Study questions: what makes a nanobody a better binder of a small helical target

The target is a phage terminase small subunit-related protein from Clostridiaceae, and the binder is a nanobody.

Target sequence: MPRQRSPNRDEAKTIYLKSQGKAKLKDIAKGLGVLDTQIRKWKNQDKWEDELKGMLPKGTLLIKMCL

Starting nanobody sequence: EVQLVESGGGLVQAGGSLRLSCAASGFREEFIGTTWYRQAPGKEREWVAAITLNGPGIYADSVKGRFTISRDNSKNTVYLQMNSLKPEDTAVYYCNVERSTMNSPGHDYWGQGTQVTVSS

A model of the two together, with the target as the first chain:
Amino acid sequence: MPRQRSPNRDEAKTIYLKSQGKAKLKDIAKGLGVLDTQIRKWKNQDKWEDELKGMLPKGTLLIKMCL
Amino acid sequence: EVQLVESGGGLVQAGGSLRLSCAASGFREEFIGTTWYRQAPGKEREWVAAITLNGPGIYADSVKGRFTISRDNSKNTVYLQMNSLKPEDTAVYYCNVERSTMNSPGHDYWGQGTQVTVSS
Repeated sequence: MPRQRSPNRDEAKTIYLKSQGKAKLKDIAKGLGVLDTQIRKWKNQDKWEDELKGMLPKGTLLIKMCL
Repeated sequence: EVQLVESGGGLVQAGGSLRLSCAASGFREEFIGTTWYRQAPGKEREWVAAITLNGPGIYADSVKGRFTISRDNSKNTVYLQMNSLKPEDTAVYYCNVERSTMNSPGHDYWGQGTQVTVSS
């Protein structure tokens, strides 16, 4: 059976996006208790930078992980 | 009907300290995504700090080592302790909460903002 996605993975993405990419990946990793390499893999696999660039100004169409 | 009330702002001399509070009502079990932002006149809103679900804070470089975010679950309140304040910290500070269980887009909750003014 495929493994479920880690709750830390979703939280990490949320923090990165809400910080508009200003939160350092090392700090996110430390705050969540995960490896730096794991954060970098998630950022790449989940396309955090592409999603950040696609966000609309004024928050009209923000993608919410809690939806 | 979630409501957020920020408080603790004011006028303080450089080098001083303030503690901001973000008190939430209507929450029972979700305090996920609590984040502080600030906005100075004529500037874009700037991320300041976030608190993780398990408690550790994550900070913008400009405030690291000076600001501490914390949570008191018994009071449904998140705090921002601001030490060694500088004139460049002058802004309206906003807290923002995103509930993990909300089913509608745009259900971020924002406070009204609290003014922090740091004089030299």

All structures and outcomes here are computed: a model's judgement of the interface, not a laboratory assay, settles each answer, and real binding is unknown. Residues are numbered sequentially along each chain shown.

1. Q: The first mutant carries Tyr59Val in CDR2 and Thr101Ile in CDR3. In the starting design, the binder's Tyr59 only grazes target Asp27, and Thr101 has no steady contact with the target. Does the Tyr59Val, Thr101Ile mutant show enhanced predicted affinity over the working design?
A: No, it is predicted to be greatly diminished, so the starting design remains the working design. Val59 loses the touch on Asp27, while Ile101 merely grazes Thr14. The pose shifts, and new packing by binder Thr52 on Ile15 and Met102 on Asp10 does not compensate. Valine lacks tyrosine's aromatic ring, which may matter, but the contacts only partly explain so large a drop.

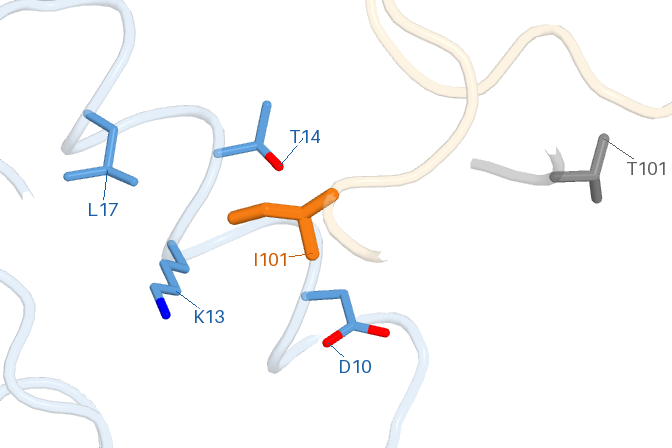
Close-up of Thr101Ile, the old binder laid onto the new pose, with the old side chain gray, the new one orange and target residues Asp10, Lys13, Thr14 and Leu17 blue. Here and below, any dashes link polar atoms that lie close in one sampled model; the text goes by what most predictions agree on, which may be fewer bonds.

2. Q: The next mutant pairs Gly33Leu in CDR1 with Pro56Ile in CDR2. Gly33 makes no steady target contact; Pro56 packs against target Gly31. Should I expect Gly33Leu with Pro56Ile to boost binding?
A: Yes, a boost is predicted, and both changes carry forward into the working design. Leu33 now packs against Thr14, Ile15 and Lys18 of the target, whereas Ile56 rests on Gly31 just as proline did. The greasy leucine probably helps by covering surface that glycine left bare, though the two changes are not tested apart.

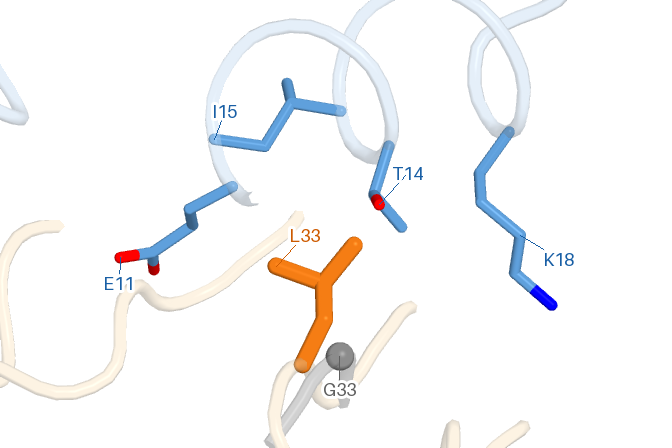
Close-up of Gly33Leu with target residues Glu11, Thr14, Ile15 and Lys18.

3. Q: This mutant combines Leu33Tyr in CDR1 with Thr52Gln in CDR2. Leu33 packs against target Thr14, Ile15 and Lys18, and Thr52 against target Leu32. Is the pair likely to be harmful to binding?
A: Yes, the prediction is strongly harmful, and the working design stands. Tyr33 reaches Glu11 and Thr14 but gives up Ile15 and Lys18. Gln52 touches Ile15, Gly31 and Leu32, and binder Asn54 gains a hydrogen bond to the backbone of Gly31. These gains do not rescue the mutant; tyrosine's added polarity may suit the spot less well than leucine.

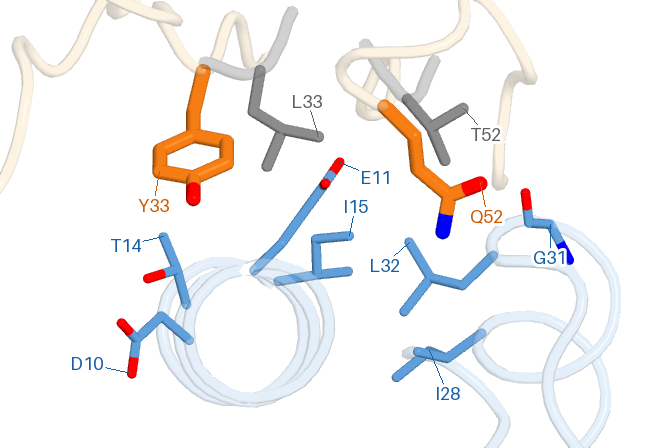
Close-up of Thr52Gln and Leu33Tyr with target residues Asp10, Glu11, Thr14, Ile15, Ile28, Gly31 and Leu32.

4. Q: Leu33Tyr is tried again, now with Ile58Phe in CDR2. Leu33 packs on Thr14, Ile15 and Lys18; Ile58 packs on target Ile15 and Asp27. True or false: this pair makes the nanobody a weaker binder of the target?
A: True, it is predicted to become much weaker, and neither change is kept. Tyr33 holds Thr14 and Ile15 but loses Lys18. Phe58 keeps its contacts and adds Ile28. Elsewhere, Thr52 lets go of Leu32, and the backbone hydrogen bond from Leu53 to Glu11 disappears. Those losses may contribute, but this mutant alone cannot say which change is to blame.

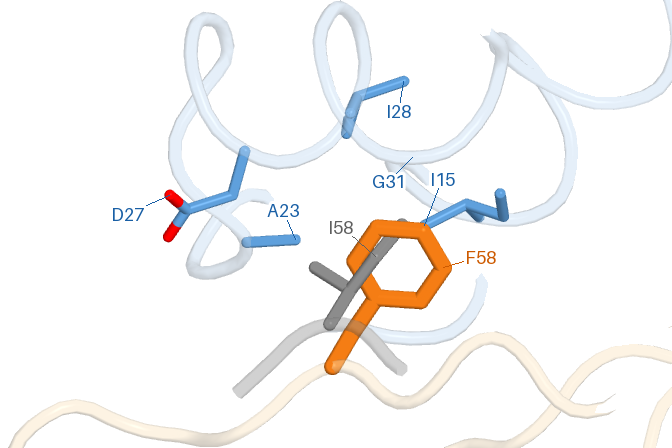
Close-up of Ile58Phe with target residues Ile15, Ala23, Asp27, Ile28 and Gly31.

5. Q: Two CDR2 changes come together: Leu53Tyr and Ile56Arg. Leu53 packs on target Glu11 and hydrogen-bonds to it through its own backbone; Ile56 packs on Gly31. Does the pair weaken binding?
A: Yes, by prediction it does, and the working design is unchanged. Tyr53 keeps both the packing and the backbone hydrogen bond, and Arg56 still packs on Gly31, though the pose shifts. The listed contacts therefore do not explain the loss. One possibility is that arginine brings a charge that finds no partner here.

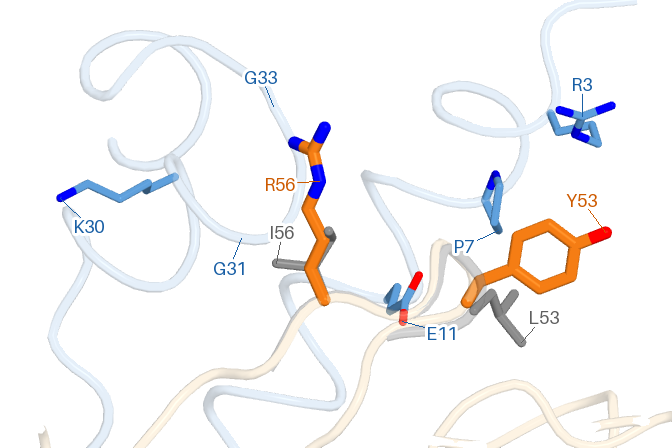
Close-up of Leu53Tyr and Ile56Arg, the old binder laid onto the new pose, with target residues Arg3, Pro7, Glu11, Lys30, Gly31 and Gly33.

6. Q: This mutant places serine at two sites: Ile58Ser in CDR2 and Asn96Ser in CDR3. Ile58 packs on Ile15 and Asp27, while Asn96 hydrogen-bonds to target Lys18. Where does the mutant land relative to the working design?
A: Far below it, according to the prediction, so both original residues stay. Neither serine is placed with confidence, so no new contacts can be claimed. Serine is small and polar, and probably cannot replace isoleucine's greasy packing; the share owed to Asn96Ser remains open.

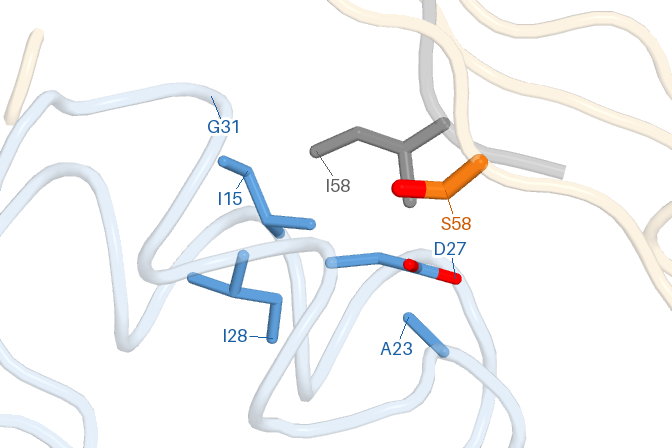
Close-up of Ile58Ser with target residues Ile15, Ala23, Asp27, Ile28 and Gly31.

7. Q: Ile58Phe returns, this time beside Pro105Ile in CDR3, with Leu33 left in place. Ile58 packs on Ile15 and Asp27; Pro105 has no steady target contact. Does this mutant show enhanced predicted affinity over the working design?
A: Yes, enhanced affinity is predicted, and both changes join the working design. Phe58 packs on Ile15, Asp27 and Ile28, while Ile105 still makes no steady contact. Trp47 gains Gln20; Thr52 trades Leu32 for Glu11; Leu53 loses its backbone hydrogen bond to Glu11. Phenylalanine's larger aromatic face plausibly helps, though Pro105Ile may contribute. By comparison, Leu33Tyr looks the likelier culprit in mutant 4.

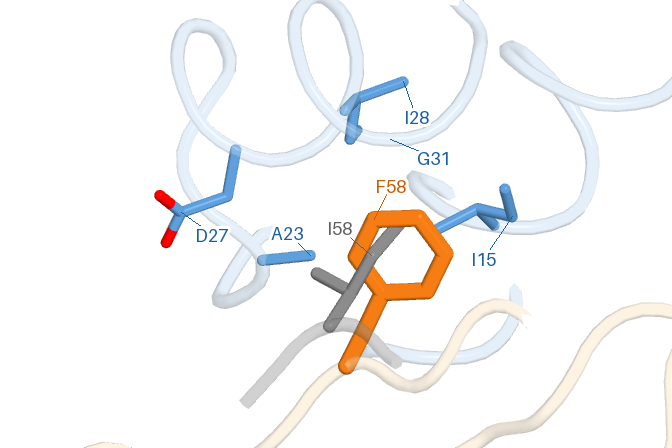
Close-up of Ile58Phe with target residues Ile15, Ala23, Asp27, Ile28 and Gly31.

8. Q: Here Asn54Arg in CDR2 joins Gly106Leu in CDR3. Neither original residue has a steady target contact. Should I expect the pair to boost binding?
A: No, expect no real change on this prediction; the working design is kept. Arg54 forms a salt bridge with target Glu11, a natural pairing of opposite charges, but Leu106 finds no steady contact. The new bridge perhaps sits too exposed to add much.

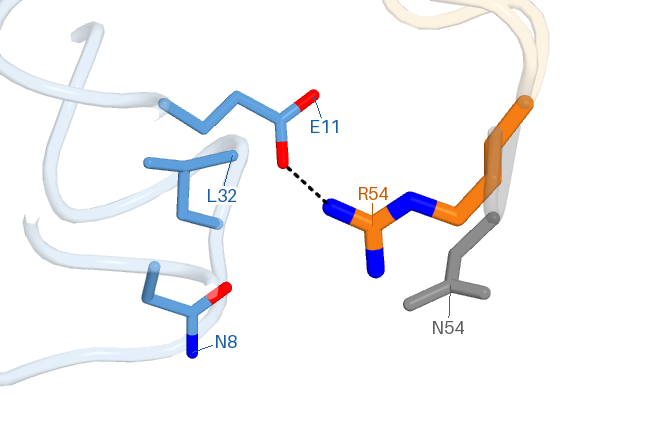
Close-up of Asn54Arg with target residues Asn8, Glu11 and Leu32.

9. Q: This mutant swaps greasy residues for greasy ones: Leu33Ile in CDR1 and Phe58Leu in CDR2. Leu33 packs on Thr14, Ile15 and Lys18, and Phe58 on Ile15, Asp27 and Ile28. Is the pair likely to be harmful?
A: Yes, harm is predicted, and the working design holds. Ile33 touches Glu11 and Thr14 but loses Ile15 and Lys18. Leu58 keeps all three partners without an aromatic ring. Leu53 recovers its backbone hydrogen bond to Glu11, yet Trp47 loses Gln20. The different shape at 33 and the missing ring at 58 may both cost something.

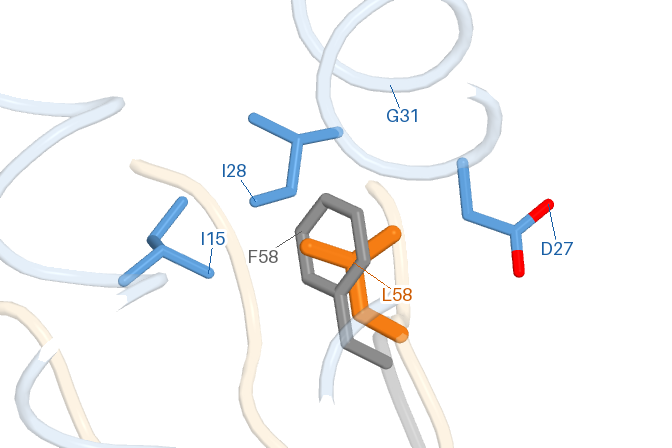
Close-up of Phe58Leu with target residues Ile15, Asp27, Ile28 and Gly31.

10. Q: Phe58Val in CDR2 is paired with Asn96Trp in CDR3. Phe58 packs on Ile15, Asp27 and Ile28; Asn96 hydrogen-bonds to Lys18. True or false: the pair makes the nanobody a weaker binder?
A: True, a much weaker one is predicted, and neither change is carried forward. Val58 reaches only Asp27, and Trp96 packs on Lys18 in place of the hydrogen bond. Arg45 and Trp47 also lose their backbone hydrogen bonds to target Gln20. Valine is probably too small to fill phenylalanine's place.

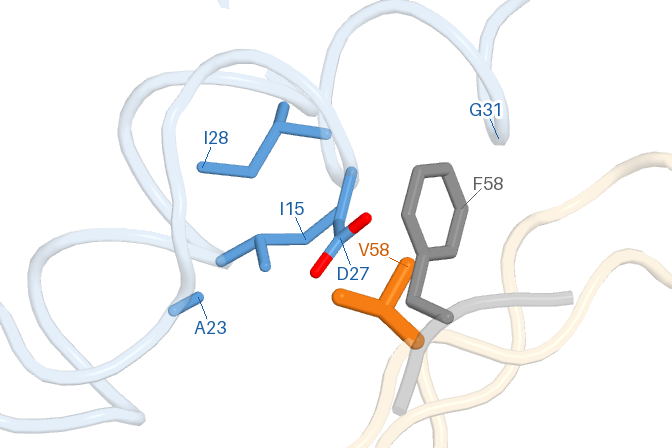
Close-up of Phe58Val with target residues Ile15, Ala23, Asp27, Ile28 and Gly31.

11. Q: Arg28Thr in CDR1 accompanies Asn54Arg in CDR2. Neither Arg28 nor Asn54 has a steady target contact. Does the pair weaken binding?
A: No, predicted binding looks essentially unaffected, and the working design stays put. Thr28 remains without steady contact, and Arg54 again bridges to Glu11, while Trp47 loses its packing on Gln20. The added charge pair may simply offset that loss.

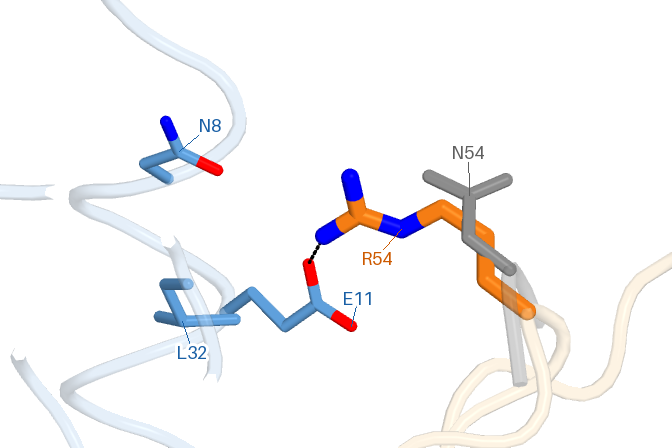
Close-up of Asn54Arg with target residues Asn8, Glu11 and Leu32.

12. Q: Leu33Arg in CDR1 meets Glu98Gln in CDR3. Leu33 packs on Thr14, Ile15 and Lys18; Glu98 forms a salt bridge with Lys18. Where does this mutant land relative to the working design?
A: Far below it, the prediction says, so both changes are dropped. Arg33 gains a salt bridge with Glu11 and keeps Thr14 but loses Ile15 and Lys18. Gln98, without a charge, only brushes Thr14 and Lys18. A charged side chain probably fits poorly where leucine packed.

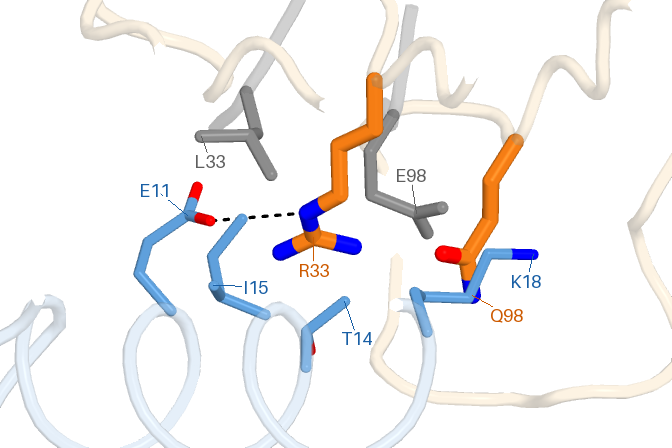
Close-up of Leu33Arg and Glu98Gln with target residues Glu11, Thr14, Ile15 and Lys18.

13. Q: Glu30Pro in CDR1 is combined with Gly106Leu in CDR3. Neither original residue steadily contacts the target. Does the mutant show enhanced predicted affinity over the working design?
A: No, it is predicted to be comparable, and the working design continues. Pro30 touches nothing steadily, whereas Leu106 now packs on target Lys18 and Met55. That extra greasy contact seems to be worth little here.

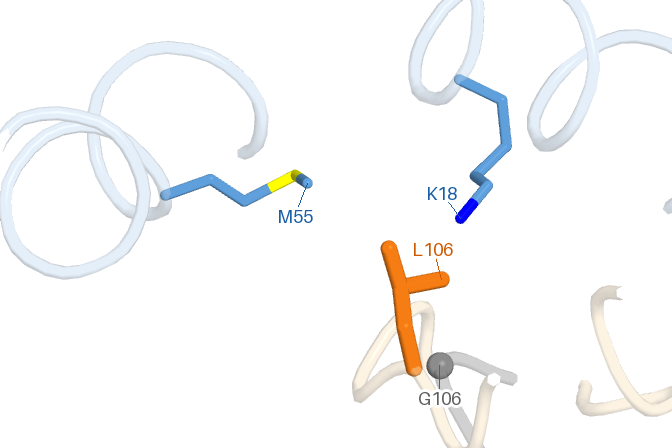
Close-up of Gly106Leu with target residues Lys18 and Met55.

14. Q: Asn54Arg in CDR2 appears with Glu98Leu in CDR3. Asn54 has no steady contact, and Glu98 holds its salt bridge with Lys18. Should I expect the pair to boost binding?
A: No, expect little change by this prediction; neither change is adopted. Arg54 finds no steady partner this time, Leu98 only grazes Thr14, and Thr52 loses Glu11. Since the salt bridge vanishes at little cost, other acidic contacts with Lys18, such as Asp108's, may cover for it.

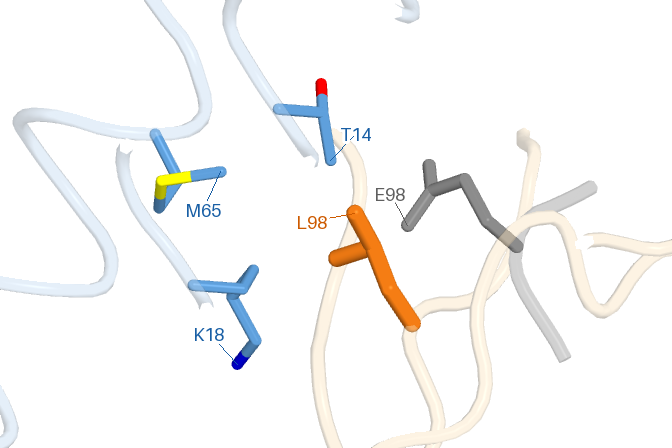
Close-up of Glu98Leu with target residues Thr14, Lys18 and Met65.

15. Q: Ile32Phe in CDR1 is tested with Phe58Pro in CDR2. Ile32 packs on Thr14; Phe58 packs on Ile15, Asp27 and Ile28. Is the pair likely to be harmful to binding?
A: Yes, severe harm is predicted, and the working design survives intact. Phe32 loses its steady contact. Pro58 touches Ile15, Ala23 and Asp27 but not Ile28, and the backbone hydrogen bonds from Arg45 and Trp47 to Gln20 are gone. Proline's small, non-aromatic side chain is probably a poor stand-in for phenylalanine.

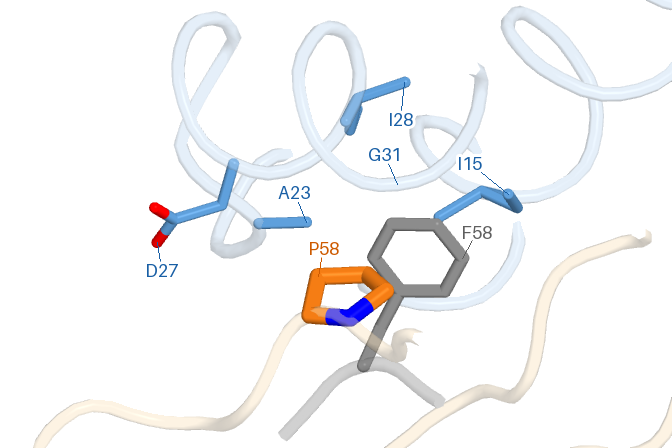
Close-up of Phe58Pro with target residues Ile15, Ala23, Asp27, Ile28 and Gly31.

16. Q: Leu33Met in CDR1 joins Ile105Val in CDR3. Leu33 packs on Thr14, Ile15 and Lys18; Ile105 has no steady target contact. True or false: the pair makes the nanobody a weaker binder?
A: True, weaker binding is predicted, and leucine and isoleucine remain. Met33 keeps all three partners, and Val105 even gains packing on Met55. The contacts do not account for this decline.

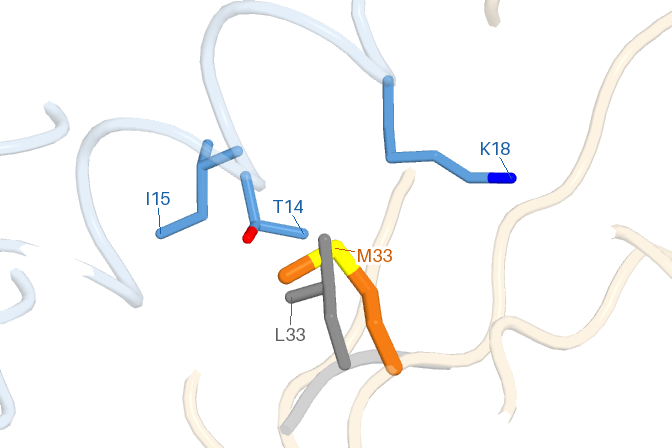
Close-up of Leu33Met with target residues Thr14, Ile15 and Lys18.

17. Q: Leu33Phe in CDR1 is coupled with Asn96Met in CDR3. Leu33 packs on Thr14, Ile15 and Lys18, and Asn96 hydrogen-bonds to Lys18. Does the pair weaken binding?
A: Yes, it is predicted to, and the working design is retained. Phe33 keeps all three contacts, but Met96 can only pack on Lys18, and the pose shifts. Losing a polar partner for a charged lysine is a plausible cost.

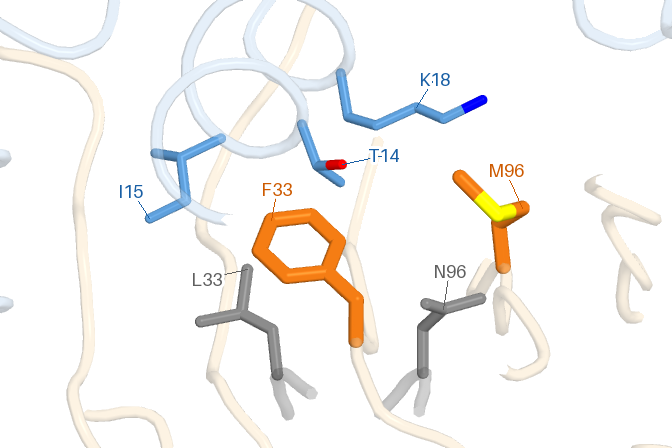
Close-up of Leu33Phe and Asn96Met with target residues Thr14, Ile15 and Lys18.

18. Q: Two CDR3 acids are replaced together: Glu98Tyr and Asp108Gln. Both originals form salt bridges with Lys18. Where does the mutant land relative to the working design?
A: On par, by prediction, so the working design is not replaced. Tyr98 packs on Thr14 and Lys18, and Gln108 hydrogen-bonds to Lys18. These new contacts may make up for the lost charge pairs.

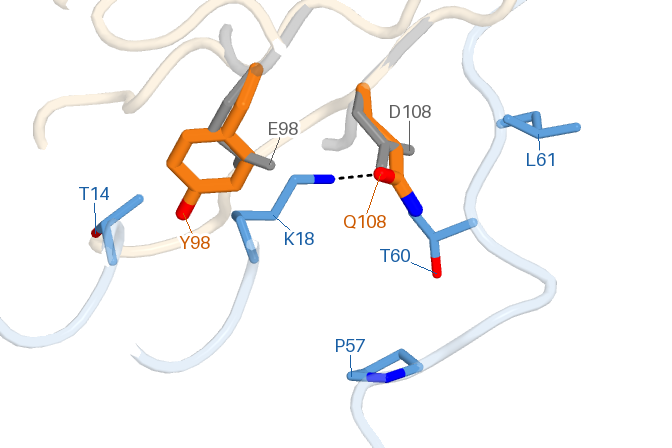
Close-up of Glu98Tyr and Asp108Gln, the old binder laid onto the new pose, with target residues Thr14, Lys18, Pro57, Thr60 and Leu61.

19. Q: Leu33Pro and Thr35Ile both fall in CDR1. Leu33 packs on Thr14, Ile15 and Lys18; Thr35 barely reaches Lys18. Does this mutant show enhanced predicted affinity over the working design?
A: No, a large loss is predicted, and neither change is kept. Pro33 holds Thr14 and Ile15 but not Lys18, which Ile35 now packs against instead. Leu53 regains its backbone hydrogen bond to Glu11, while Trp47 loses Gln20. Proline is likely too small to cover what leucine covered.

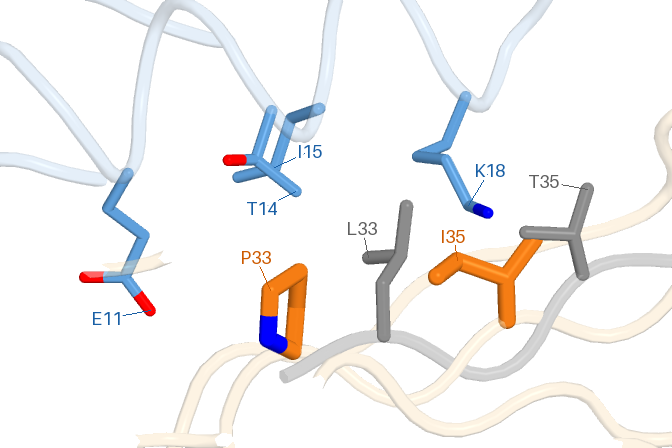
Close-up of Leu33Pro and Thr35Ile with target residues Glu11, Thr14, Ile15 and Lys18.

The best design overall is the working design set by mutant 7, which differs from the start by Gly33Leu, Pro56Ile, Ile58Phe and Pro105Ile.

Final nanobody sequence: EVQLVESGGGLVQAGGSLRLSCAASGFREEFILTTWYRQAPGKEREWVAAITLNGIGFYADSVKGRFTISRDNSKNTVYLQMNSLKPEDTAVYYCNVERSTMNSIGHDYWGQGTQVTVSS

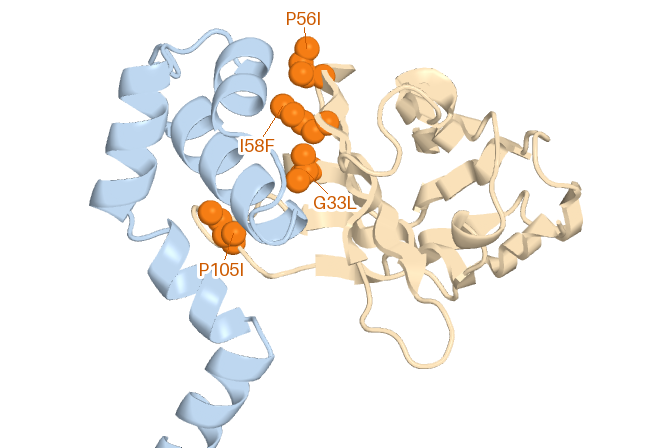
The whole final complex, target pale blue and binder pale orange, with the side chains that differ from the start as orange spheres.

What does this target want from a binder? The predictions favor a greasy side chain at binder position 33, over Thr14, Ile15 and Lys18. Leucine serves best there: every mutant replacing it with tyrosine, isoleucine, arginine, methionine, phenylalanine or proline fares worse, though always alongside a second change. Position 58 favors a large aromatic over Ile15, Asp27 and Ile28; leucine, valine, serine and proline all appear in losing pairs. At 96, asparagine's hydrogen bond to Lys18 seems worth keeping, since serine, tryptophan and methionine each accompany a loss. Position 56 accepts isoleucine against Gly31, while arginine there is doubtful.

Positions 98 and 108 look more forgiving, provided something still engages Lys18. Arginine at 54 and leucine at 106 add little. The framework contacts, including Asp61 with Lys24 and Lys64 with Asp27, are never changed, so their worth is untested. Above all, the predictions advise against trading the greasy packing at 33 for charge, or the bulk at 58 for something small, even when a new contact appears in exchange.